The target was a four helix bundle protein from Luteitalea.

Target sequence: MSTQPRDLTERSLQFSRDLLLFIEREQERRVFPPRLLDQLMRAGTSIGAQNAEADSAISRKHLLSLRARALQEATETQYWLKVLASADRSDSAESIQKLTGQASELVAILTTCVKRLRGQ

Starting nanobody sequence: QVQLVESGGGLVQAGGSLRLSCAASGFSGPPFFTAWYRQAPGKEREWVAAIFYRRGTTKYADSVKGRFTISRDNAKNTVYLQMNSLKPEDTAVYYCYVLSDDSYWGQGTQVTVSA

Folding the sequences together gives this model.
Amino acid sequence: MSTQPRDLTERSLQFSRDLLLFIEREQERRVFPPRLLDQLMRAGTSIGAQNAEADSAISRKHLLSLRARALQEATETQYWLKVLASADRSDSAESIQKLTGQASELVAILTTCVKRLRGQ
Amino acid sequence: QVQLVESGGGLVQAGGSLRLSCAASGFSGPPFFTAWYRQAPGKEREWVAAIFYRRGTTKYADSVKGRFTISRDNAKNTVYLQMNSLKPEDTAVYYCYVLSDDSYWGQGTQVTVSA
């Protein structure tokens, strides 16, 4: 698996697109609380937004800050997806499982990036 | 080639209003998702509001709900952020983020709210 910066940006972009389609569908179905979906949307799309800003980072310290923020957002996204999974009545299980896998992959990649940037 | 041009920032007294614009060009279709973020000095960039392309659904951070309105003019490929009842804590550089075939950030527009 490549951990190149553009690869991370592309992975988080694809996650954001998949997540937004899922959220729009779930908002129409009214199965989950709207505020829970709002938190998931904010956290999930912020992963990719932070990574996109990171492509323009001009210092190691700034890059570390952005990757650490993206990691925080990815971790929060995992949490909200676990909450959704626990409340799902199987109508959305496949979609939630796919998104959870993607979010977990992003957490793993970002954890490695942050450790490397910190010299660990 | 996608270009984002933010405008509408400025200095305003508390309680006042500003309207920010994010004009997009060069997309092969309308942007899938547009969001406004803001960054105050010494703070991390934070999400403010978003609009989904397909249904035009809008979402807001709790700190701005009821005061800010995001909207879209498809004919102009422009997204607006109407900011009412402005507070000093709204002071920040406001950035437009567009998700389409790729992720794009604008250059930012300064909003300063004086007491």
């Amino acid at each position: 698996m490549s951990t190149q910066p553009r690869d991370l940006t592309e992975r988080s972009l694809q996650f954001s697109r998949d997540l937004l389609l899922f959220i729009e569908r779930e908002q129409e179905r009214r199965v989950f609380p709207p505020r829970l979906l709002d938190q998931l949307m904010r956290a999930g799309t912020s992963i990719g937004a932070q990574n996109a800003e990171a492509d323009s980072a001009i210092s190691r310290k700034h890059l570390l800050s952005l990757r650490a923020r993206a990691l925080q957002e990815a971790t929060e996204t995992q949490y909200w997806l676990k909450v959704l999974a626990s409340a799902d009545r199987s109508d959305s299980a496949e979609s939630i499982q796919k998104l959870t896998g993607q979010a977990s992959e992003l957490v793993a990649i970002l954890t490695t990036c942050v450790k490397r940037l910190r010299g660990q | 080639q996608v270009q984002l041009v933010e405008s509408g920032g400025g200095l305003v007294q508390a309680g006042g209003s500003l309207r920010l614009s994010c004009a997009a060009s060069g997309f092969s279709g309308p942007p899938f998702f547009t969001a406004w973020y803001r960054q105050a000095p010494g703070k991390e960039r934070e999400w403010v509001a978003a609009i989904f392309y397909r249904r035009g659904t809008t979402k807001y951070a709790d700190s701005v709900k009821g005061r800010f309105t995001i909207s879209r003019d498809n004919a102009k490929n422009t997204v607006y952020l109407q900011m009412n009842s402005l507070k000093p804590e709204d002071t920040a550089v406001y950035y437009c983020y567009v998700l389409s075939d790729d992720s794009y950030w604008g250059q930012g527009t300064q909003v300063t709210v004086s007491a």

Every structure and binding outcome here came from a computed prediction, not a measurement.

## Trial 1: Phe33Ile/Arg54Lys

The first trial made two changes to the binder, Phe33Ile in the CDR1 loop and Arg54Lys in CDR2. Phe33 had rested against the target's Leu20, Met41 and Thr45, while Arg54 lay along the target's Glu24 and formed a salt bridge with it.

Together the changes were predicted to weaken binding greatly, so the starting design remained the running best. The variant could not be placed reliably on the target, leaving its contacts unknown. Isoleucine lacks phenylalanine's broad ring, and lysine offers fewer hydrogen-bonding arrangements than arginine. Either loss may have mattered.

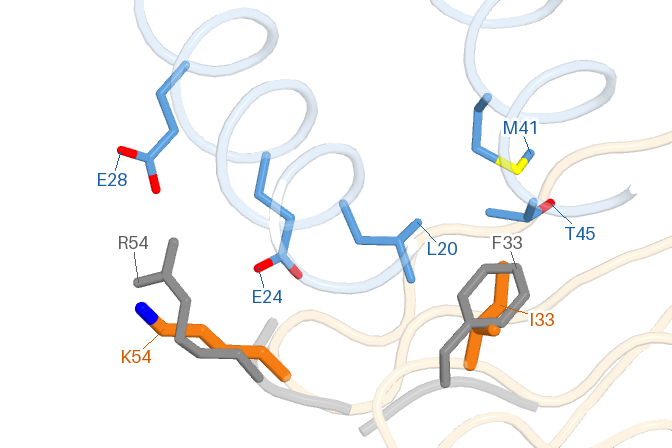
Phe33Ile/Arg54Lys near the target's Leu20, Glu24, Met41 and Thr45, with old side chains in gray, new ones in orange and target residues in blue. Throughout, dashed lines are the polar contacts of just the one model drawn; the text follows the consensus of the predictions, so the two can differ.

## Trial 2: Ser103Arg

Ser103, in the binder's CDR3, had only grazed the target's Leu13 and Ala52. Ser103Arg put a long, positively charged side chain in its place.

This change was expected to hurt badly and was dropped. No dependable complex emerged, and serine's faint contacts did not explain so large an effect. Arginine may have been too bulky, since a residue that touches little does not necessarily have room around it.

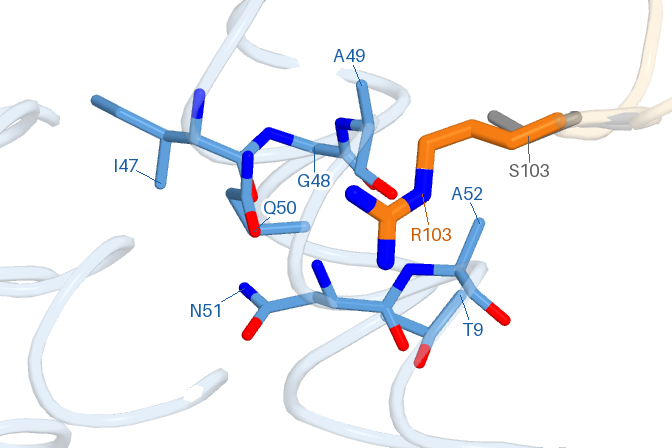
Ser103Arg laid onto the earlier design's pose, near the target's Thr9 and the stretch from Ile47 to Ala52.

## Trial 3: Phe52Tyr

Phe52Tyr added a hydroxyl group to a binder CDR2 ring that had been nestled against the target's Leu20, Glu24 and Met41.

Predicted binding weakened sharply, and phenylalanine stayed. The variant's position on the target was uncertain, so the reason could only be inferred. A hydroxyl entering a largely nonpolar contact needs both space and a hydrogen-bond partner to replace the water it gives up, and it may have lacked one or both.

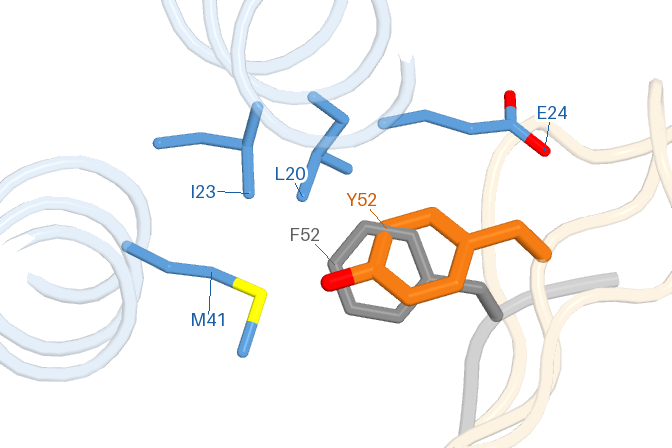
Phe52Tyr beside the target's Leu20, Ile23, Glu24 and Met41.

## Trial 4: Tyr97Glu

At the base of CDR3, the binder's Tyr97 had lain against the target's Ala49. Tyr97Glu exchanged its aromatic ring for a shorter, acidic side chain.

The exchange was predicted to weaken binding severely, and the running best stood. There was no trustworthy structure to inspect. Alanine leaves a shallow, nonpolar patch on a helix, and glutamate probably covered it poorly while bringing a charge that alanine could not balance.

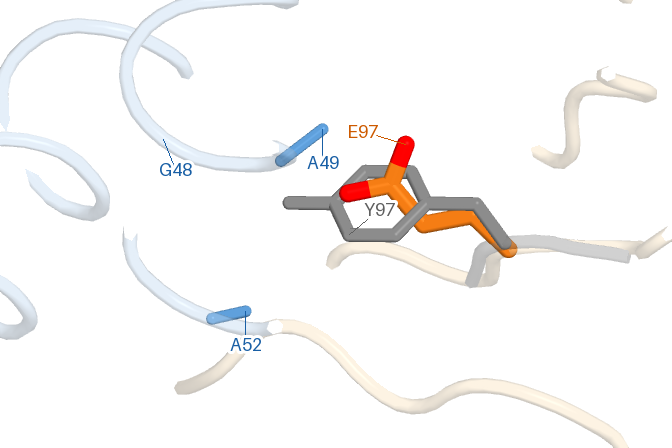
Tyr97Glu overlaid on the earlier design's pose, with the target's Gly48, Ala49 and Ala52.

## Trial 5: Lys59Arg

The binder's Lys59, in CDR2, had leaned on the target's Asp38 and Met41 and made a salt bridge with that aspartate. Lys59Arg kept the positive charge but spread it over a wider, flat group.

Arginine was expected to hurt binding a great deal and was not adopted. The prediction did not settle on a bound arrangement. The site may have depended on lysine's slender shape and particular reach as well as its charge.

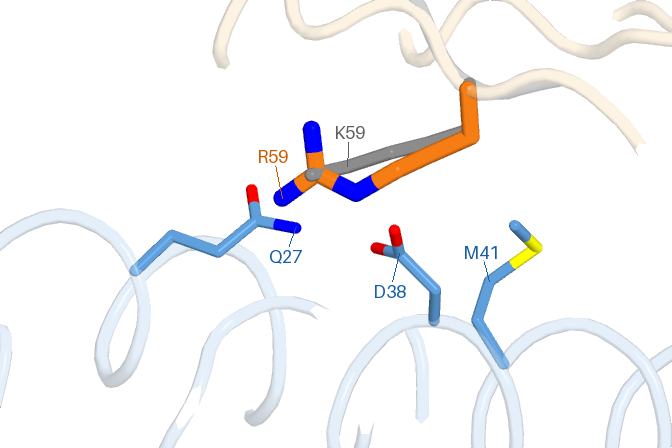
Lys59Arg placed on the earlier design's pose, beside the target's Gln27, Asp38 and Met41.

## Trial 6: Leu99Lys

Leu99Lys introduced a positive charge into the binder's CDR3, where leucine had made a nonpolar contact with the target's Leu13.

Much weaker binding was predicted, so Leu99 was retained. The new contacts could not be established. Lysine plausibly spoiled a hydrophobic contact by bringing in a group that prefers water, and the target's nearby Arg17 may have added repulsion.

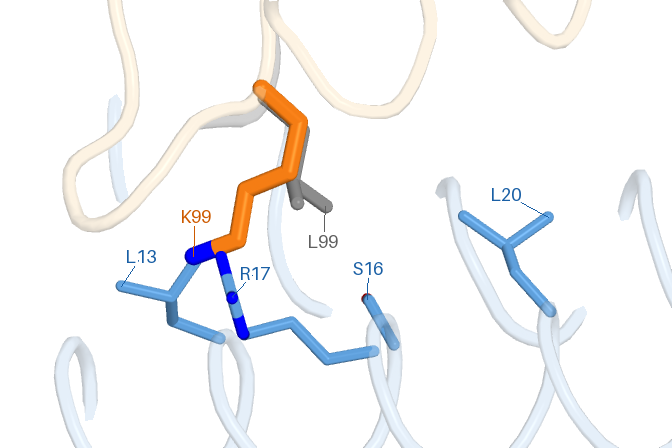
Leu99Lys laid onto the earlier design's pose, among the target's Leu13, Ser16, Arg17 and Leu20.

## Trial 7: Phe33Tyr/Thr57Ile

Phe33Tyr/Thr57Ile added a hydroxyl in the binder's CDR1 and removed one from CDR2. Phe33 had covered the target's Leu20, Met41 and Thr45, whereas Thr57 had scarcely reached the target's Gln27.

The pair was predicted to strengthen binding, and this design became the running best. Tyr33 kept the old ring's contacts and added a hydrogen bond to the target's Thr45. Ile57 just brushed the target's Glu24, which now lay against the binder's Arg55 and no longer against its Phe52.

Adding a hydrogen bond without giving up ring contacts was a plausible source of the gain. However, the changes arrived together, and the adjustment around CDR2 could also have contributed.

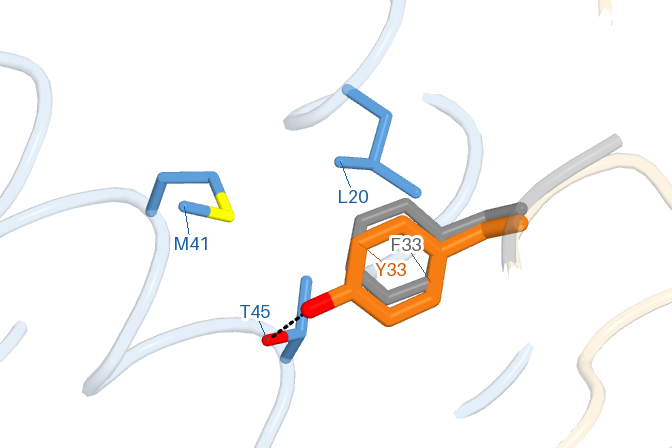
Phe33Tyr with the target's Leu20, Met41 and Thr45.

## Trial 8: Leu99Gln

In the new running best, the binder's Leu99 touched both Leu13 and Arg17 of the target. Leu99Gln substituted a polar, uncharged side chain of similar size.

Glutamine was expected to hurt considerably and was discarded. It yielded no reliable complex, but the comparison with lysine was informative. Since a neutral polar residue also fared poorly, the likelier common cause was the loss of leucine's branched, hydrophobic surface.

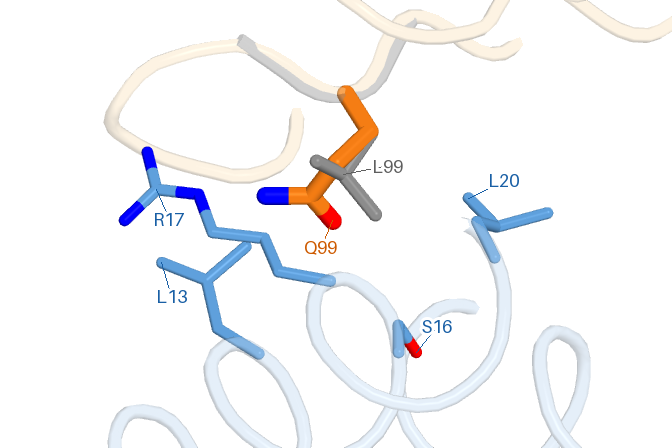
Leu99Gln superimposed on the earlier design's pose, with the target's Leu13, Ser16, Arg17 and Leu20.

## Trial 9: Ser100Asp

The binder's Ser100, in CDR3, had been linked to the target's Arg17 by a backbone hydrogen bond. Ser100Asp placed a negative charge near that arginine.

The change was predicted to weaken binding markedly, and serine was kept. With the variant's placement in doubt, there was no evidence of a new salt bridge. A backbone hydrogen bond depends on the shape of the loop, and aspartate may have disturbed that shape despite its complementary charge.

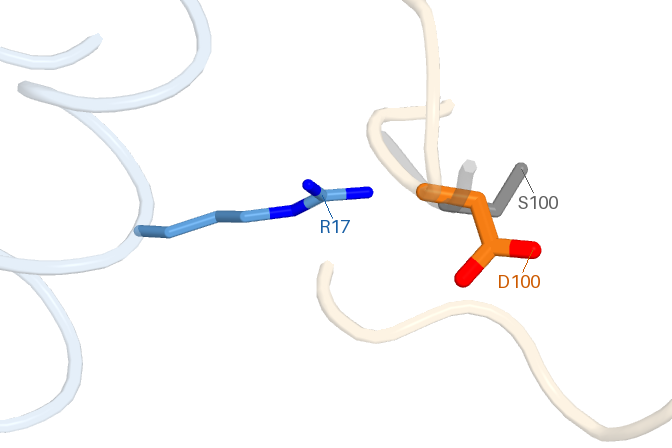
Ser100Asp set on the earlier design's pose, next to the target's Arg17.

## Trial 10: Arg54Glu/Lys59Pro

Arg54Glu/Lys59Pro altered two positive residues in the binder's CDR2. Arg54 had formed a salt bridge with the target's Glu24, and Lys59 had formed one with the target's Asp38 while also touching Met41.

A steep fall in predicted binding left the running best unchanged. No credible bound structure was obtained. Glutamate could have repelled the target's Glu24, while proline removed a charge and may have distorted the backbone. The trial could not apportion the damage between them.

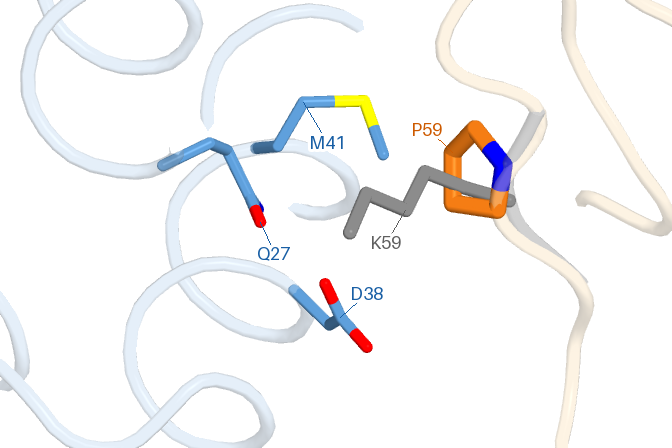
Lys59Pro laid onto the earlier design's pose, near the target's Gln27, Asp38 and Met41.

## Trial 11: Tyr33Leu/Arg55His

This trial combined Tyr33Leu with Arg55His. The binder's Tyr33 had contacted the target's Leu20, Met41 and Thr45, hydrogen bonding to the last. Its Arg55 had lain against the target's Glu24 and Glu28, with a salt bridge to Glu28.

The combination was expected to hurt heavily, and neither change was carried forward. The modelled complex was too uncertain to interpret. Leucine has neither ring nor hydroxyl, and histidine is shorter than arginine and usually uncharged, so either could have been responsible. As in trial 1, a second change obscured the cost of losing the ring.

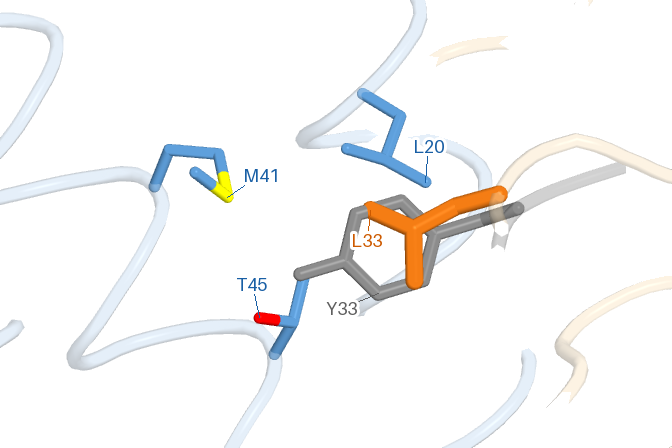
Tyr33Leu beside the target's Leu20, Met41 and Thr45.

## Trial 12: Tyr97Ile

Tyr97Ile replaced the binder ring resting on the target's Ala49 with a branched, nonpolar side chain.

Isoleucine was predicted to weaken binding substantially and was set aside. Its contacts could not be read with confidence. Taken with Tyr97Glu, the result suggested that hydrophobicity alone was insufficient here, and that the reach and flat face of an aromatic ring mattered.

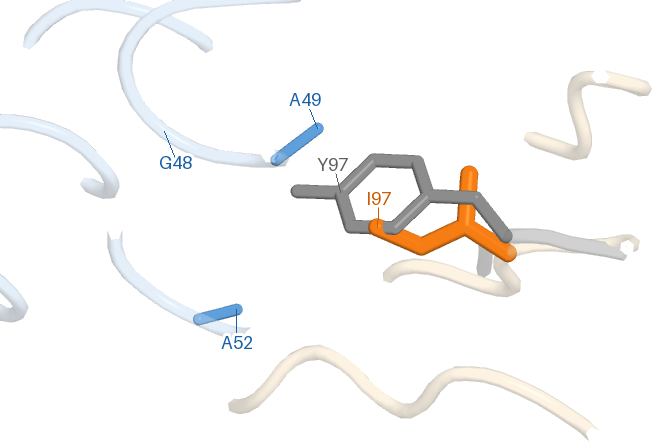
Tyr97Ile overlaid on the earlier design's pose, near the target's Gly48, Ala49 and Ala52.

## Trial 13: Tyr33Phe/Asp101Ser

Tyr33Phe/Asp101Ser restored the binder's original ring at position 33 and removed a charge from CDR3. Tyr33 had sat against the target's Leu20, Met41 and Thr45, with its hydrogen bond to Thr45. Asp101 had made a backbone hydrogen bond to the target's Arg17.

Binding was predicted to be far weaker, so the running best held. This time the contacts could be examined. Phe33 touched the same target residues but lacked the hydrogen bond, and Ser101 only skimmed the target's Leu13 and Arg17. Losing a hydrogen bond at each site probably contributed, though their shares were unknown.

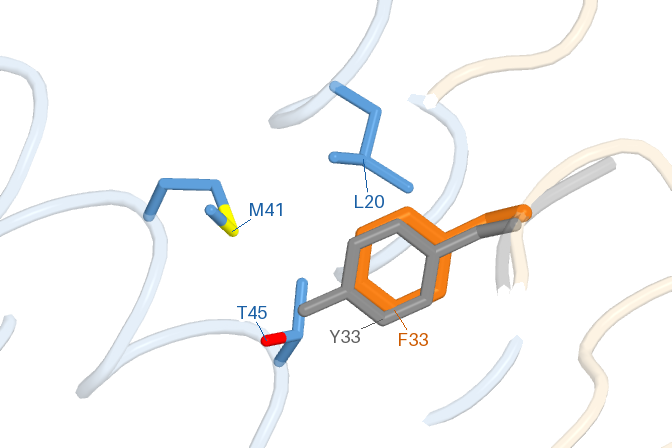
Tyr33Phe with the target's Leu20, Met41 and Thr45.

## Trial 14: Asp102Val

Asp102Val made an acidic position in the binder's CDR3 hydrophobic. Asp102 had formed a salt bridge with the target's Arg6 in the starting design, but in the running best it had only glancing contact with the target's Leu13 and Arg17.

Valine was expected to hurt greatly and was not kept. No convincing complex resulted, and the aspartate's light contacts did not account for the outcome. It may have supported the loop's shape or been attracted to the target's nearby arginines.

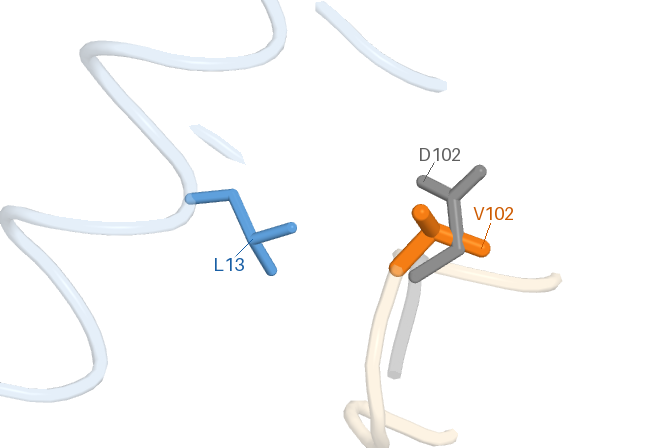
Asp102Val placed on the earlier design's pose, beside the target's Leu13.

## Trial 15: Tyr97Trp

Tyr97Trp put a larger, double-ring side chain where the binder's tyrosine had met the target's Ala49.

This change was expected to help, and it joined Phe33Tyr/Thr57Ile in the running best. Trp97 maintained the contact with the target's Ala49 and extended over the neighboring Gly48. Glycine and alanine leave the helix surface open, and tryptophan's broad face probably covered it more fully. That reading also fitted the poor predictions for glutamate and isoleucine, which both lack a ring.

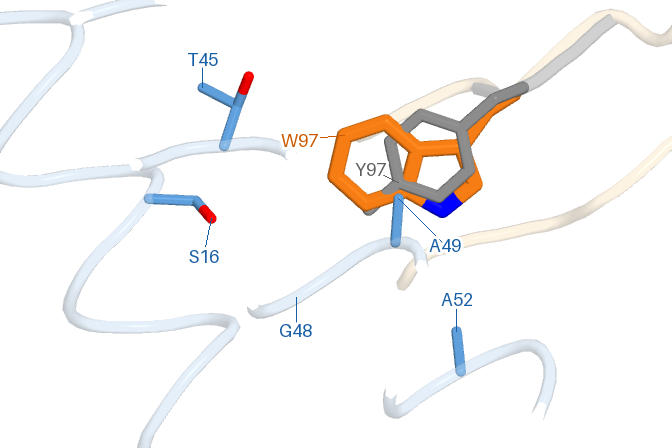
Tyr97Trp among the target's Ser16, Thr45, Gly48, Ala49 and Ala52.

## Trial 16: Tyr33Phe/Trp97Tyr

Tyr33Phe/Trp97Tyr returned both binder positions to their starting residues, leaving Ile57 in place. Trp97 had covered the target's Gly48 and Ala49. Tyr33 had touched the target's Leu20 and Thr45, although the running best no longer showed its hydrogen bond or its contact with Met41.

The double reversal was predicted to weaken binding and was rejected. Phe33 contacted the target's Leu20, Met41 and Thr45, while Tyr97 reached only Ala49. Elsewhere, the binder's Phe52 lost contact with the target's Ile23, and its Arg55 lost a salt bridge to the target's Glu24. Uncovering Gly48 was a likely contributor, in keeping with trial 15, but the separate value of Tyr33 remained unresolved.

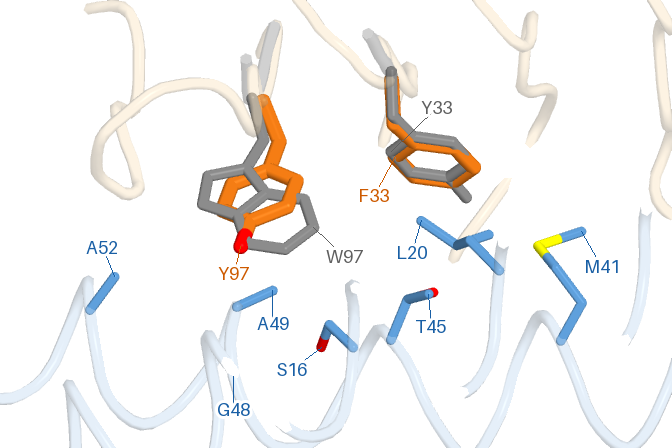
Tyr33Phe/Trp97Tyr with the target's Leu20, Met41, Thr45, Gly48 and Ala49.

## The final design

The overall best came from trial 15 and carried Phe33Tyr/Thr57Ile/Tyr97Trp. It was predicted to bind far more strongly than the starting design, and its interface was modelled with confidence.

Final nanobody sequence: QVQLVESGGGLVQAGGSLRLSCAASGFSGPPFYTAWYRQAPGKEREWVAAIFYRRGITKYADSVKGRFTISRDNAKNTVYLQMNSLKPEDTAVYYCWVLSDDSYWGQGTQVTVSA

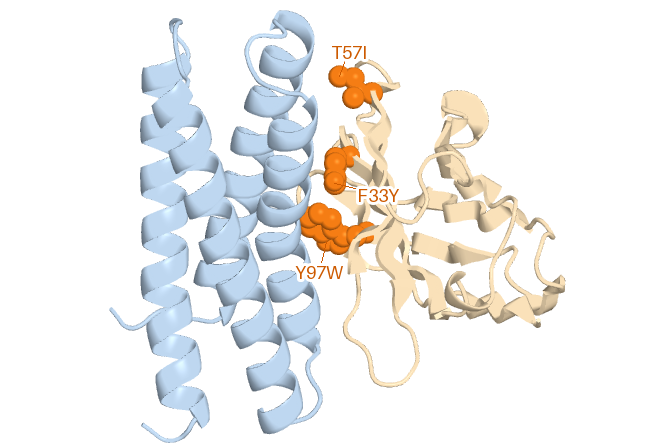
The whole final complex, with the target in pale blue, the binder in pale orange and the side chains changed by Phe33Tyr/Thr57Ile/Tyr97Trp as orange spheres.

## What the predictions favored

At the center of the interface, the predictions favored aromatic and hydrophobic side chains against the target's helices. The clearest case was tryptophan at binder position 97, over the target's Gly48 and Ala49. The binder's Phe52 suited the target's Leu20, Ile23 and Met41, and its Leu99 suited the patch around Leu13. Tyrosine at binder position 33, against the target's Leu20 and Thr45, was favored together with isoleucine at 57, though neither was tested alone.

Around this center, the favored design matched charges. The binder's Arg54 and Arg55 met the acidic patch formed by the target's Glu24 and Glu28, and its Lys59 paired with Asp38. In CDR3, Ser100 and Asp101 held the target's Arg17 through backbone hydrogen bonds.

The binder's framework also carried much of the modelled interface, although no trial varied it. Its Tyr37, Trp47 and Trp105 lay along the target's surface from Met41 to Glu53. Its Glu44, Arg45 and Asp62 formed salt bridges with the target's Arg69, Glu53 and Arg35, respectively.

The predictions argued against losing the ring at binder position 97, putting polar residues at 99, and introducing Ser100Asp, Asp102Val or Ser103Arg into CDR3. Aliphatic residues at 33 and replacements for the CDR2 arginines were disfavored too, but only in paired changes. Even Phe52Tyr and Lys59Arg were predicted to weaken binding greatly, suggesting that this target required a close match in side-chain shape as well as chemistry.